Mutating a minibinder against bacterial methionine synthase

The target was a domain of bacterial methionine synthase, the enzyme that converts homocysteine to methionine.

Target sequence: MEILKAISENLQSGSAPKVRELTMEALNLGIDARDVLSALMEGMGVIGVKFKNNEVYVPEVLLVARAMHAGLDILKPVLSETGAKPIGKALIGTVAGDLHDIGKNMVKYMMVGTGIDVIDIGIDVPPEEFVNAVKEHKPDIVCMSALLTTTLPAVRKSIEALEKAGLRSEIIIMIGGAPVTAAFAKEVGADMYAPDSASAAEKAREAILNKK

Starting sequence of the 75-residue helical minibinder: MKEELFKEFVEMAKEFDVIELLDLLFLLLIERYKGRSSKDLDAFVKELREVLAEKDPDYKEKEKELIKEFEKFKQ

Modelled complex:
Amino acid sequence: MEILKAISENLQSGSAPKVRELTMEALNLGIDARDVLSALMEGMGVIGVKFKNNEVYVPEVLLVARAMHAGLDILKPVLSETGAKPIGKALIGTVAGDLHDIGKNMVKYMMVGTGIDVIDIGIDVPPEEFVNAVKEHKPDIVCMSALLTTTLPAVRKSIEALEKAGLRSEIIIMIGGAPVTAAFAKEVGADMYAPDSASAAEKAREAILNKK
Amino acid sequence: MKEELFKEFVEMAKEFDVIELLDLLFLLLIERYKGRSSKDLDAFVKELREVLAEKDPDYKEKEKELIKEFEKFKQ
């Protein structure tokens, strides 16, 4: 209990070394890895709300995301054995020709904070790889990131590939990134557009829960 | 942003490679343009460019394409 509160608080302050230390200590004390994950999720959720309310900004969120990563790296092997039950599954990737990763990682960790199991297939993801990952992981929602105007066509091509593979009706598609607009999202047939990482996580949670 | 958090952010940035630093620079410029940042963001951008210059003296050529994309975004 007391150590779980410390994990959440040190995550919120962006202290990656302390989160790593406390996460390891909690597991050594025999605390359930799912409870440790919940403490990290709680802390990330608080930061997400603050970010949406302009109480913290990108630099703070990146430090928090780094601390979240440090804690999750320790928890991953243990969680795979425990059968943790997320509210749903998301697939996230940056489209072909686009190498931007930092904004995608902010979205990823904010989604984890809402209880979503997030599968990150990386950057420069070709349309066929989105198709293969959807077949393999069967996510509830597919999130595509594009941060350059020149890579927006790759968003369209990736959605078209999912349609051609017969997968479109099985998934929710959310798109985001600086050049992405609501008008573009409608044009390419995405289900939703997210203007920032906190909004992306909130919309993803709502969409997943409504699907059920 | 507090002085300690600013210093920690700069130390984190020093761990990134040139491509990651350019990605971060682009993200910060977009956030500043959208008005979702503190007054300290200009200081972060300045420090980030200094880190980039230390890691790759030719970073400005690599940055030019990203700046072109940022200017398009502003339009």

On the target, the site included a largely hydrophobic stretch from Tyr57 to Leu63, with the charged Glu60 and Arg66 alongside. It extended over a loop entering a helix, from His100 to Gly103, and onto the loops around Leu148 and Ala178. Every structure and outcome described here was computed, and none was measured. Each design was made from the running best, initially the starting sequence, and compared with it.

The first design carried Leu24Met, which was predicted to be strongly deleterious. Leu24, in the binder's second helix, had rested against target Ile102, and with methionine the binder could not be placed reliably. A longer, more flexible side chain may have fitted poorly where branched leucine sat.

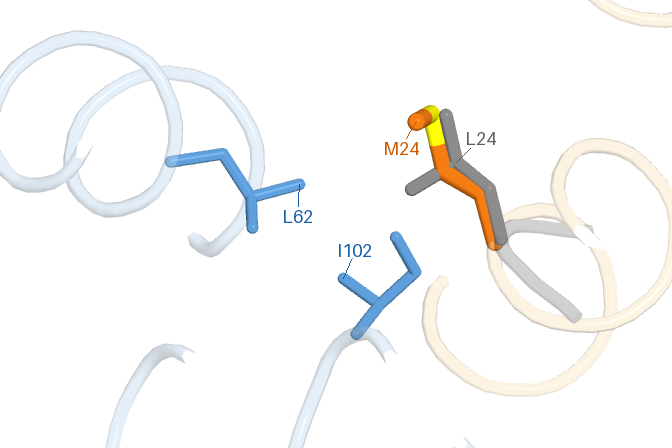
Binder mutation Leu24Met, with the old side chain in gray, the new one in orange, and target Leu62 and Ile102 in blue. In every panel, a dashed line is a polar contact in that particular model; a bond that most other predictions lack is treated as absent in the text.

Ser38Phe, in a binder loop, was predicted to be neutral. Serine had contacted target Tyr57, and the phenylalanine ring reached target Pro59 as well. More hydrophobic contact thus brought no clear advantage here, and the mutation was not kept.

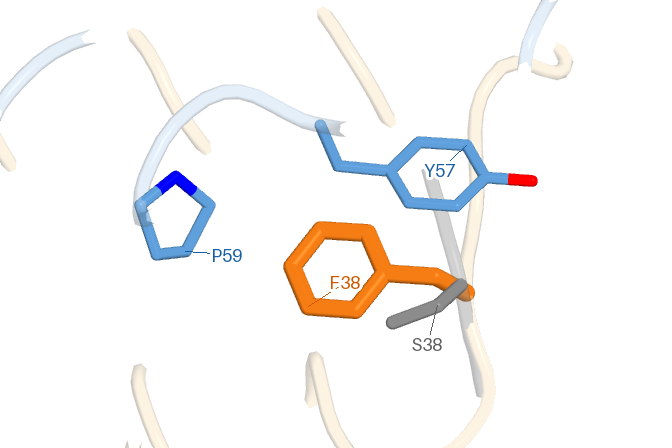
Binder mutation Ser38Phe beside target Tyr57 and Pro59.

With Asp23Glu, Leu27Gln, Ser38Gly and Phe73Ile together, predicted affinity fell. Binder Glu23 kept aspartate's hydrogen bonds to the backbone of target Asp101 and Ile102 and added one to Gly103, while binder Ile73 reached target Pro179. However, binder Gln27 only grazed target Val58, where leucine had packed, and binder Gly38 lost target Tyr57. Placing a polar group against valine may have outweighed the gains, although no mutation was isolated.

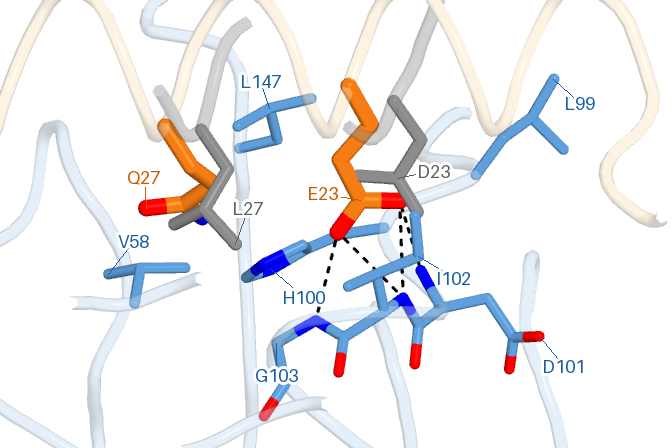
Binder mutations Asp23Glu and Leu27Gln with target Val58, Leu99 to Gly103, and Leu147.

Leu5Thr, in the first helix, was expected to help, and this design became the running best. Leucine had lain against target Glu60 and Leu63, whereas threonine only brushed them. Reduced contact did not itself explain the gain, though a small polar residue may have been a better neighbor for the glutamate.

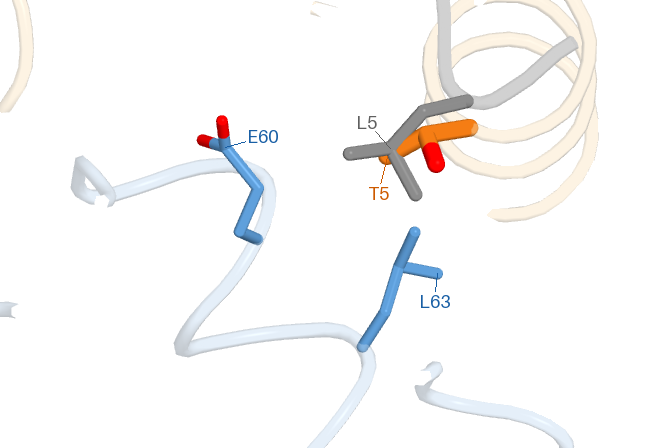
Binder mutation Leu5Thr near target Glu60 and Leu63.

The next design combined Asp17Ser, Asp23Glu, Glu31Gln and Leu41Met. Predicted binding was stronger, and all four were carried forward. Binder Glu23 hydrogen-bonded to the target backbone from Asp101 to Gly103, despite the nearby negative charge of Asp101. Backbone NH groups at the start of a helix often welcome a carboxylate in this way. Binder Glu31 had simply packed against target Val58, but Gln31, whose amide can both donate and accept hydrogen bonds, bonded to the backbone of target Val56 and Val58. Binder Met41 gained contact with target Tyr57, while position 17 stayed off the interface. The credit belonged to the set.

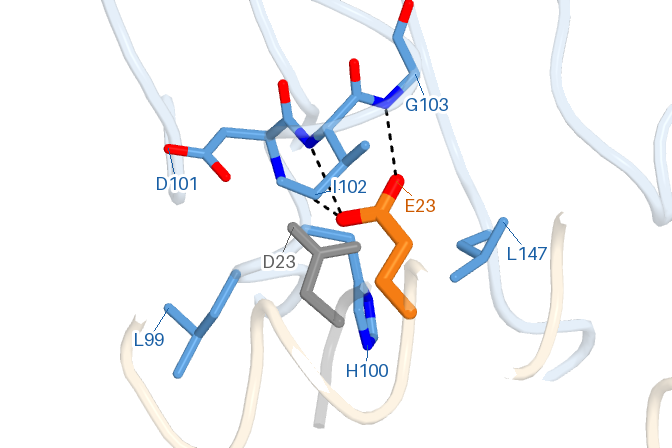
Binder mutation Asp23Glu with target Leu99 to Gly103 and Leu147.

Glu23Tyr, Leu28Val, Glu69Leu and Phe73Met were together predicted to be very harmful. No dependable model of the complex emerged. Binder Leu28 had contacted target Pro59, and binder Phe73 had skimmed target Ala178. The likelier cost lay in removing the two carboxylates, which had hydrogen-bonded to the target's Asp101 to Gly103 backbone and to its Thr149.

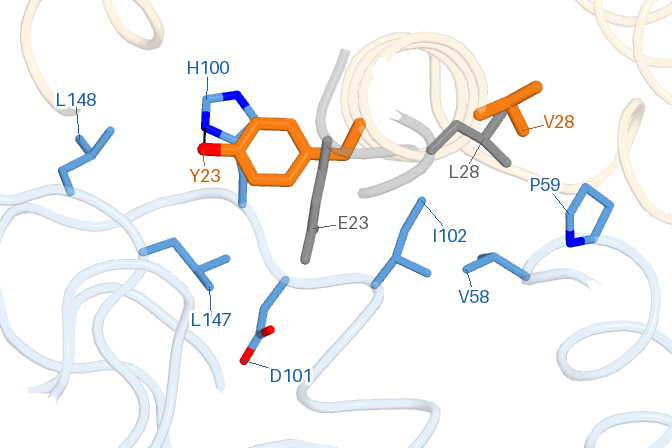
Binder mutations Glu23Tyr and Leu28Val among target residues including Val58, Pro59, His100 and Ile102.

A design with Glu20Gln, Leu27Gln, Gly35Ala and Lys72Arg gave weaker predicted binding. Binder Gln20 replaced a like-charge pairing with target Asp101 by a hydrogen bond, and binder Ala35 and Arg72 made only glancing contacts. Binder Leu27 had packed against target Ile102, whereas Gln27 lay against target Val58. As before, a polar side chain among these hydrophobic residues was a plausible, unproven cause.

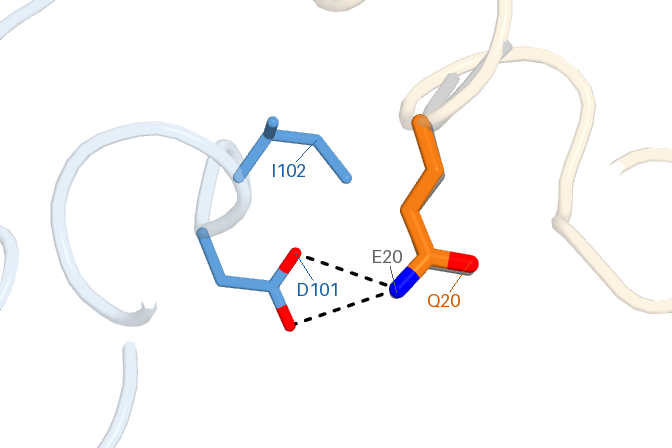
Binder mutation Glu20Gln beside target Asp101 and Ile102.

Glu69Trp, in the fourth helix, was expected to hurt badly. Glutamate had packed against target Leu148 and Thr149 and hydrogen-bonded to both the backbone and the side chain of that threonine. Bulky tryptophan could not accept such bonds, which may be why its modelled placement was uncertain.

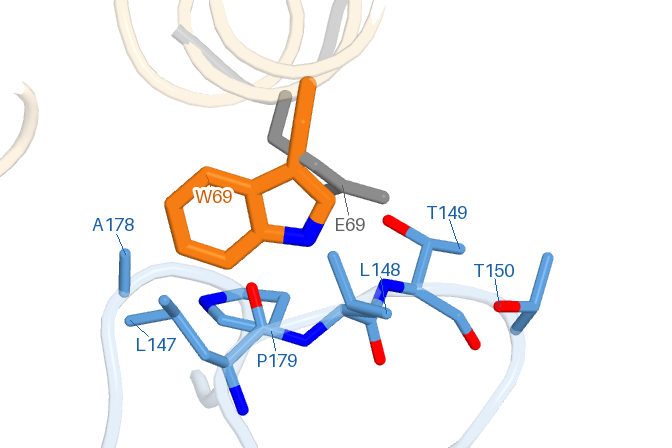
Binder mutation Glu69Trp, laid onto the earlier design's pose, with target Leu147 to Thr150, Ala178 and Pro179.

With Glu69Phe at the same position, predicted affinity fell sharply. The ring settled against target Ala178 and Pro179, giving up the hydrogen bonds to target Thr149. Taken with the tryptophan result, this suggested that hydrophobic bulk could not stand in for the polar anchor, and glutamate stayed.

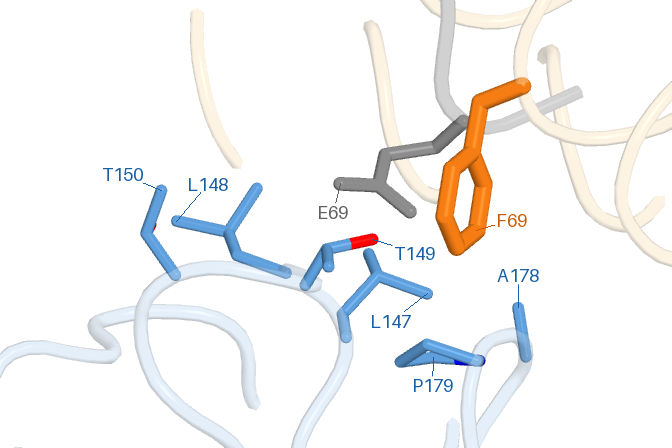
Binder mutation Glu69Phe with target Leu147 to Thr150, Ala178 and Pro179.

The combination of Phe9Met, Glu23Asn, Gly35Leu and Glu65Ile was predicted to be highly deleterious. Binder Met9 and Leu35 both added contacts, but binder Asn23 made none of glutamate's backbone hydrogen bonds. Binder Ile65 lost target Leu148, and the salt bridge from binder Glu8 to target Arg66 gave way to one from binder Glu15. The shorter, uncharged residue at position 23 was a reasonable suspect among several changes.

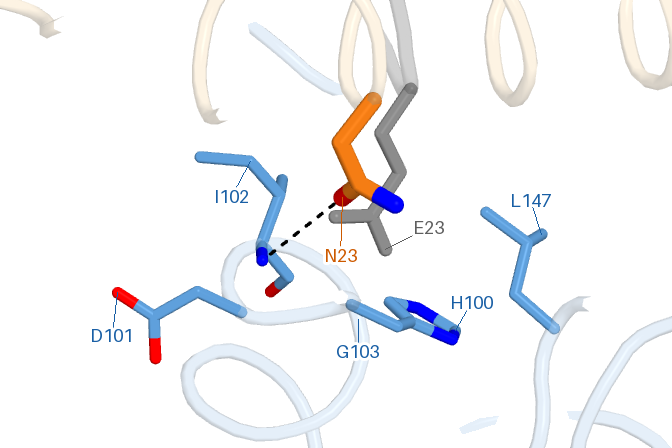
Binder mutation Glu23Asn with target His100 to Gly103 and Leu147.

Pairing Glu20Gln with Arg36Leu was predicted to be beneficial, and both joined the running best. Binder Gln20 again exchanged a likely repulsion from target Asp101 for a hydrogen bond. In the binder's loop, Arg36 had made no lasting contact in the preceding running best, whereas Leu36 nestled against target Asn54 and Tyr57. Binder Gln31 also gained hydrogen bonds to target Asn54, although binder Glu69 lost some contacts. Either mutation, or both, could have supplied the gain.

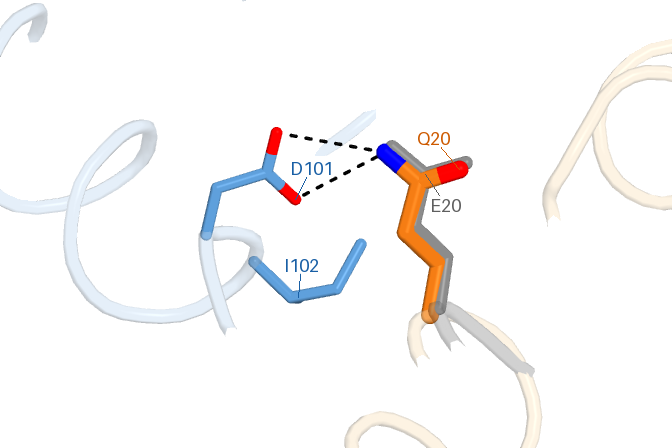
Binder mutation Glu20Gln with target Asp101 and Ile102.

Glu65Val came next, and predicted affinity rose, so it was kept. Glutamate at this fourth-helix position had by then lost steady contact with the target, and valine only lightly touched target Leu148. The benefit may have been indirect: binder Glu69, one helical turn away, packed against target Leu148 and Thr149 again and recovered its hydrogen bond to the threonine's backbone.

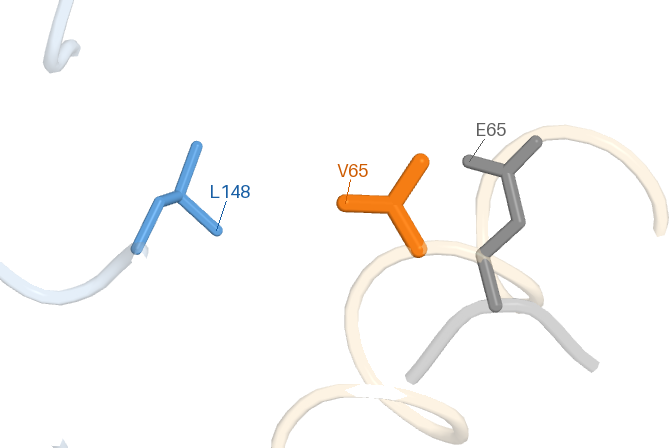
Binder mutation Glu65Val beside target Leu148.

Lys72Ser was predicted to be harmful. Lysine, in the fourth helix, had just reached target Thr149, and the shorter serine made no consistent contact. So faint an interaction did not readily account for the result.

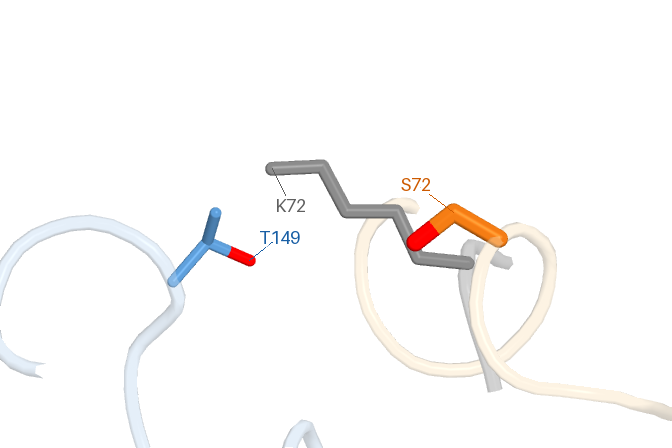
Binder mutation Lys72Ser near target Thr149.

Met1Asn, Met12Lys, Leu28Met and Phe44Arg were jointly expected to hurt. Binder Lys12 lost methionine's contact with target Leu62, and binder Arg44 lost phenylalanine's contact with target Pro59, though it formed a salt bridge with target Glu60. Binder Asn1 let go of that glutamate, while binder Met28 stayed on target Pro59. Charged side chains were probably poor substitutes over this hydrophobic patch.

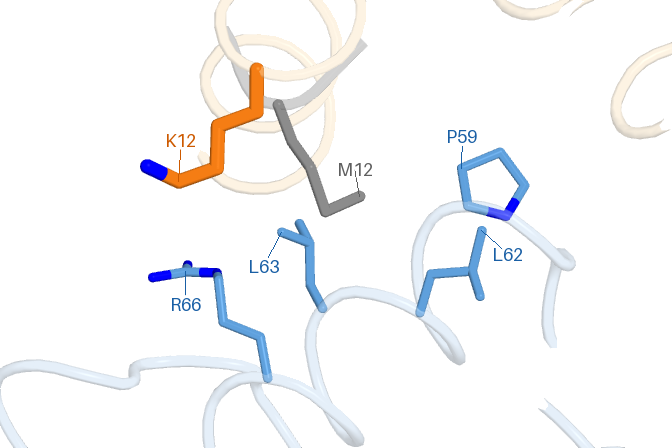
Binder mutation Met12Lys with target Pro59, Leu62, Leu63 and Arg66.

When Gln20Trp and Gln31Glu were made together, predicted binding was much weaker. The complex could not be modelled with confidence. Binder Gln20 had hydrogen-bonded to target Asp101, and binder Gln31 to target Asn54, Val56 and Val58. Tryptophan may have been too large, and glutamate lacks the amide's donor group, but their effects could not be separated.

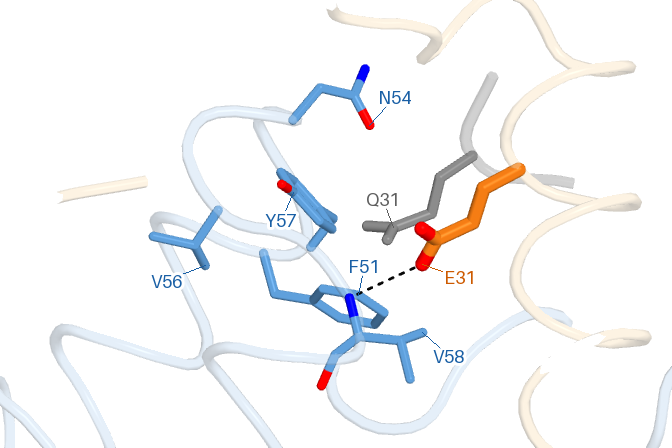
Binder mutation Gln31Glu with target Phe51, Asn54, Val56, Tyr57 and Val58.

Ile30Met, in the second helix, lowered predicted affinity. Isoleucine had grazed target Ala178, and methionine found no stable partner. Binder Phe73 gained contact with target Ala178 and Pro179, while binder Glu69 stopped packing against target Thr149, so the cost may have come from disturbing neighbors.

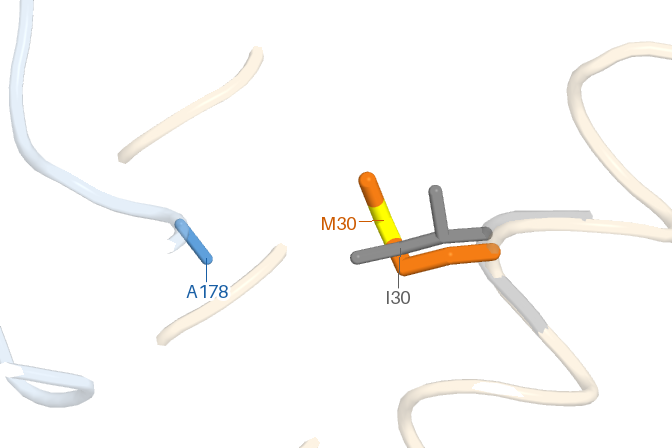
Binder mutation Ile30Met near target Ala178.

A design carrying Glu23Gly, Ser37Ala, Leu66Met and Lys72Arg was predicted to be deleterious. Without a side chain, binder Gly23 lost the hydrogen bonds to the target backbone, and binder Ala37 dropped a light contact with target Tyr57. Binder Met66 packed against target Leu148 and binder Arg72 hydrogen-bonded to target Thr149, but these gains apparently did not compensate.

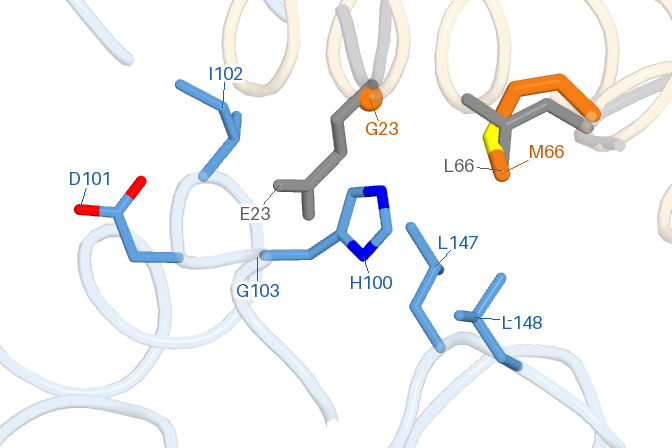
Binder mutations Glu23Gly and Leu66Met with target His100 to Gly103, Leu147 and Leu148.

Ser38Gly on its own was predicted to be harmless but no improvement, leaving the running best unchanged. Serine's hydrogen bond to target Tyr57 disappeared, while the backbone of binder Lys34 gained one to target Asn54. With phenylalanine also neutral earlier, this loop position appeared tolerant.

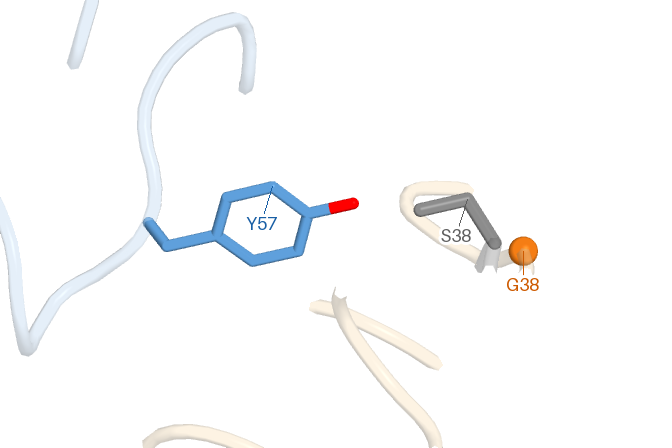
Binder mutation Ser38Gly beside target Tyr57.

The best design overall was the one produced by adding Glu65Val, and it also carried Leu5Thr, Asp17Ser, Glu20Gln, Asp23Glu, Glu31Gln, Arg36Leu and Leu41Met. Its predicted binding was far stronger than that of the starting design, and its interface was modelled with confidence.

Final sequence: MKEETFKEFVEMAKEFSVIQLLELLFLLLIQRYKGLSSKDMDAFVKELREVLAEKDPDYKEKEKVLIKEFEKFKQ

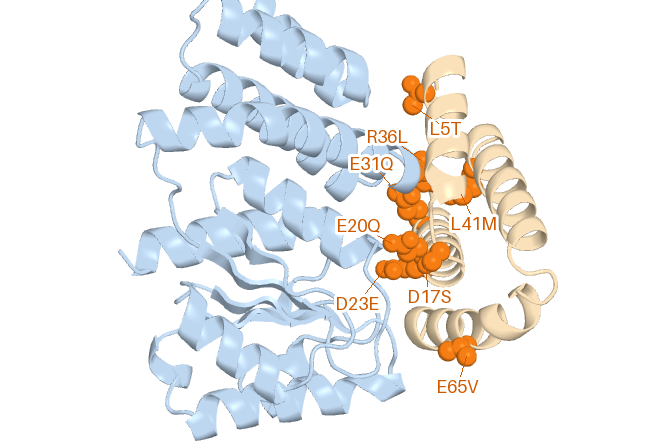
The whole final complex, with the target in pale blue, the binder in pale orange, and side chains that differ from the start as orange spheres.

Against this target, the predictions favored well-placed hydrogen-bonding side chains around a hydrophobic center. On the binder, these were glutamate at 23 for the backbone of target Asp101 to Gly103, glutamate at 69 for target Thr149, glutamine at 31 for target Asn54, Val56 and Val58, and glutamine at 20 facing target Asp101. Of these positions, only 69 was tested alone. Binder Phe9, Met12, Leu24, Leu27, Leu28 and Phe44 covered the nonpolar surface of target Val58, Pro59, Leu62, Leu63 and Ile102, while binder Leu36 and Met41 lay against target Tyr57. At the binder's edges, the predictions preferred threonine at 5, isoleucine at 30, valine at 65 and lysine at 72.

The predictions disfavored aromatic residues at binder position 69 and methionine at 24. Less certainly, because the mutations came in groups, they also disfavored removing the carboxylate at 23, placing an acid at 20 or 31, and putting polar or charged residues at 12, 27 or 44.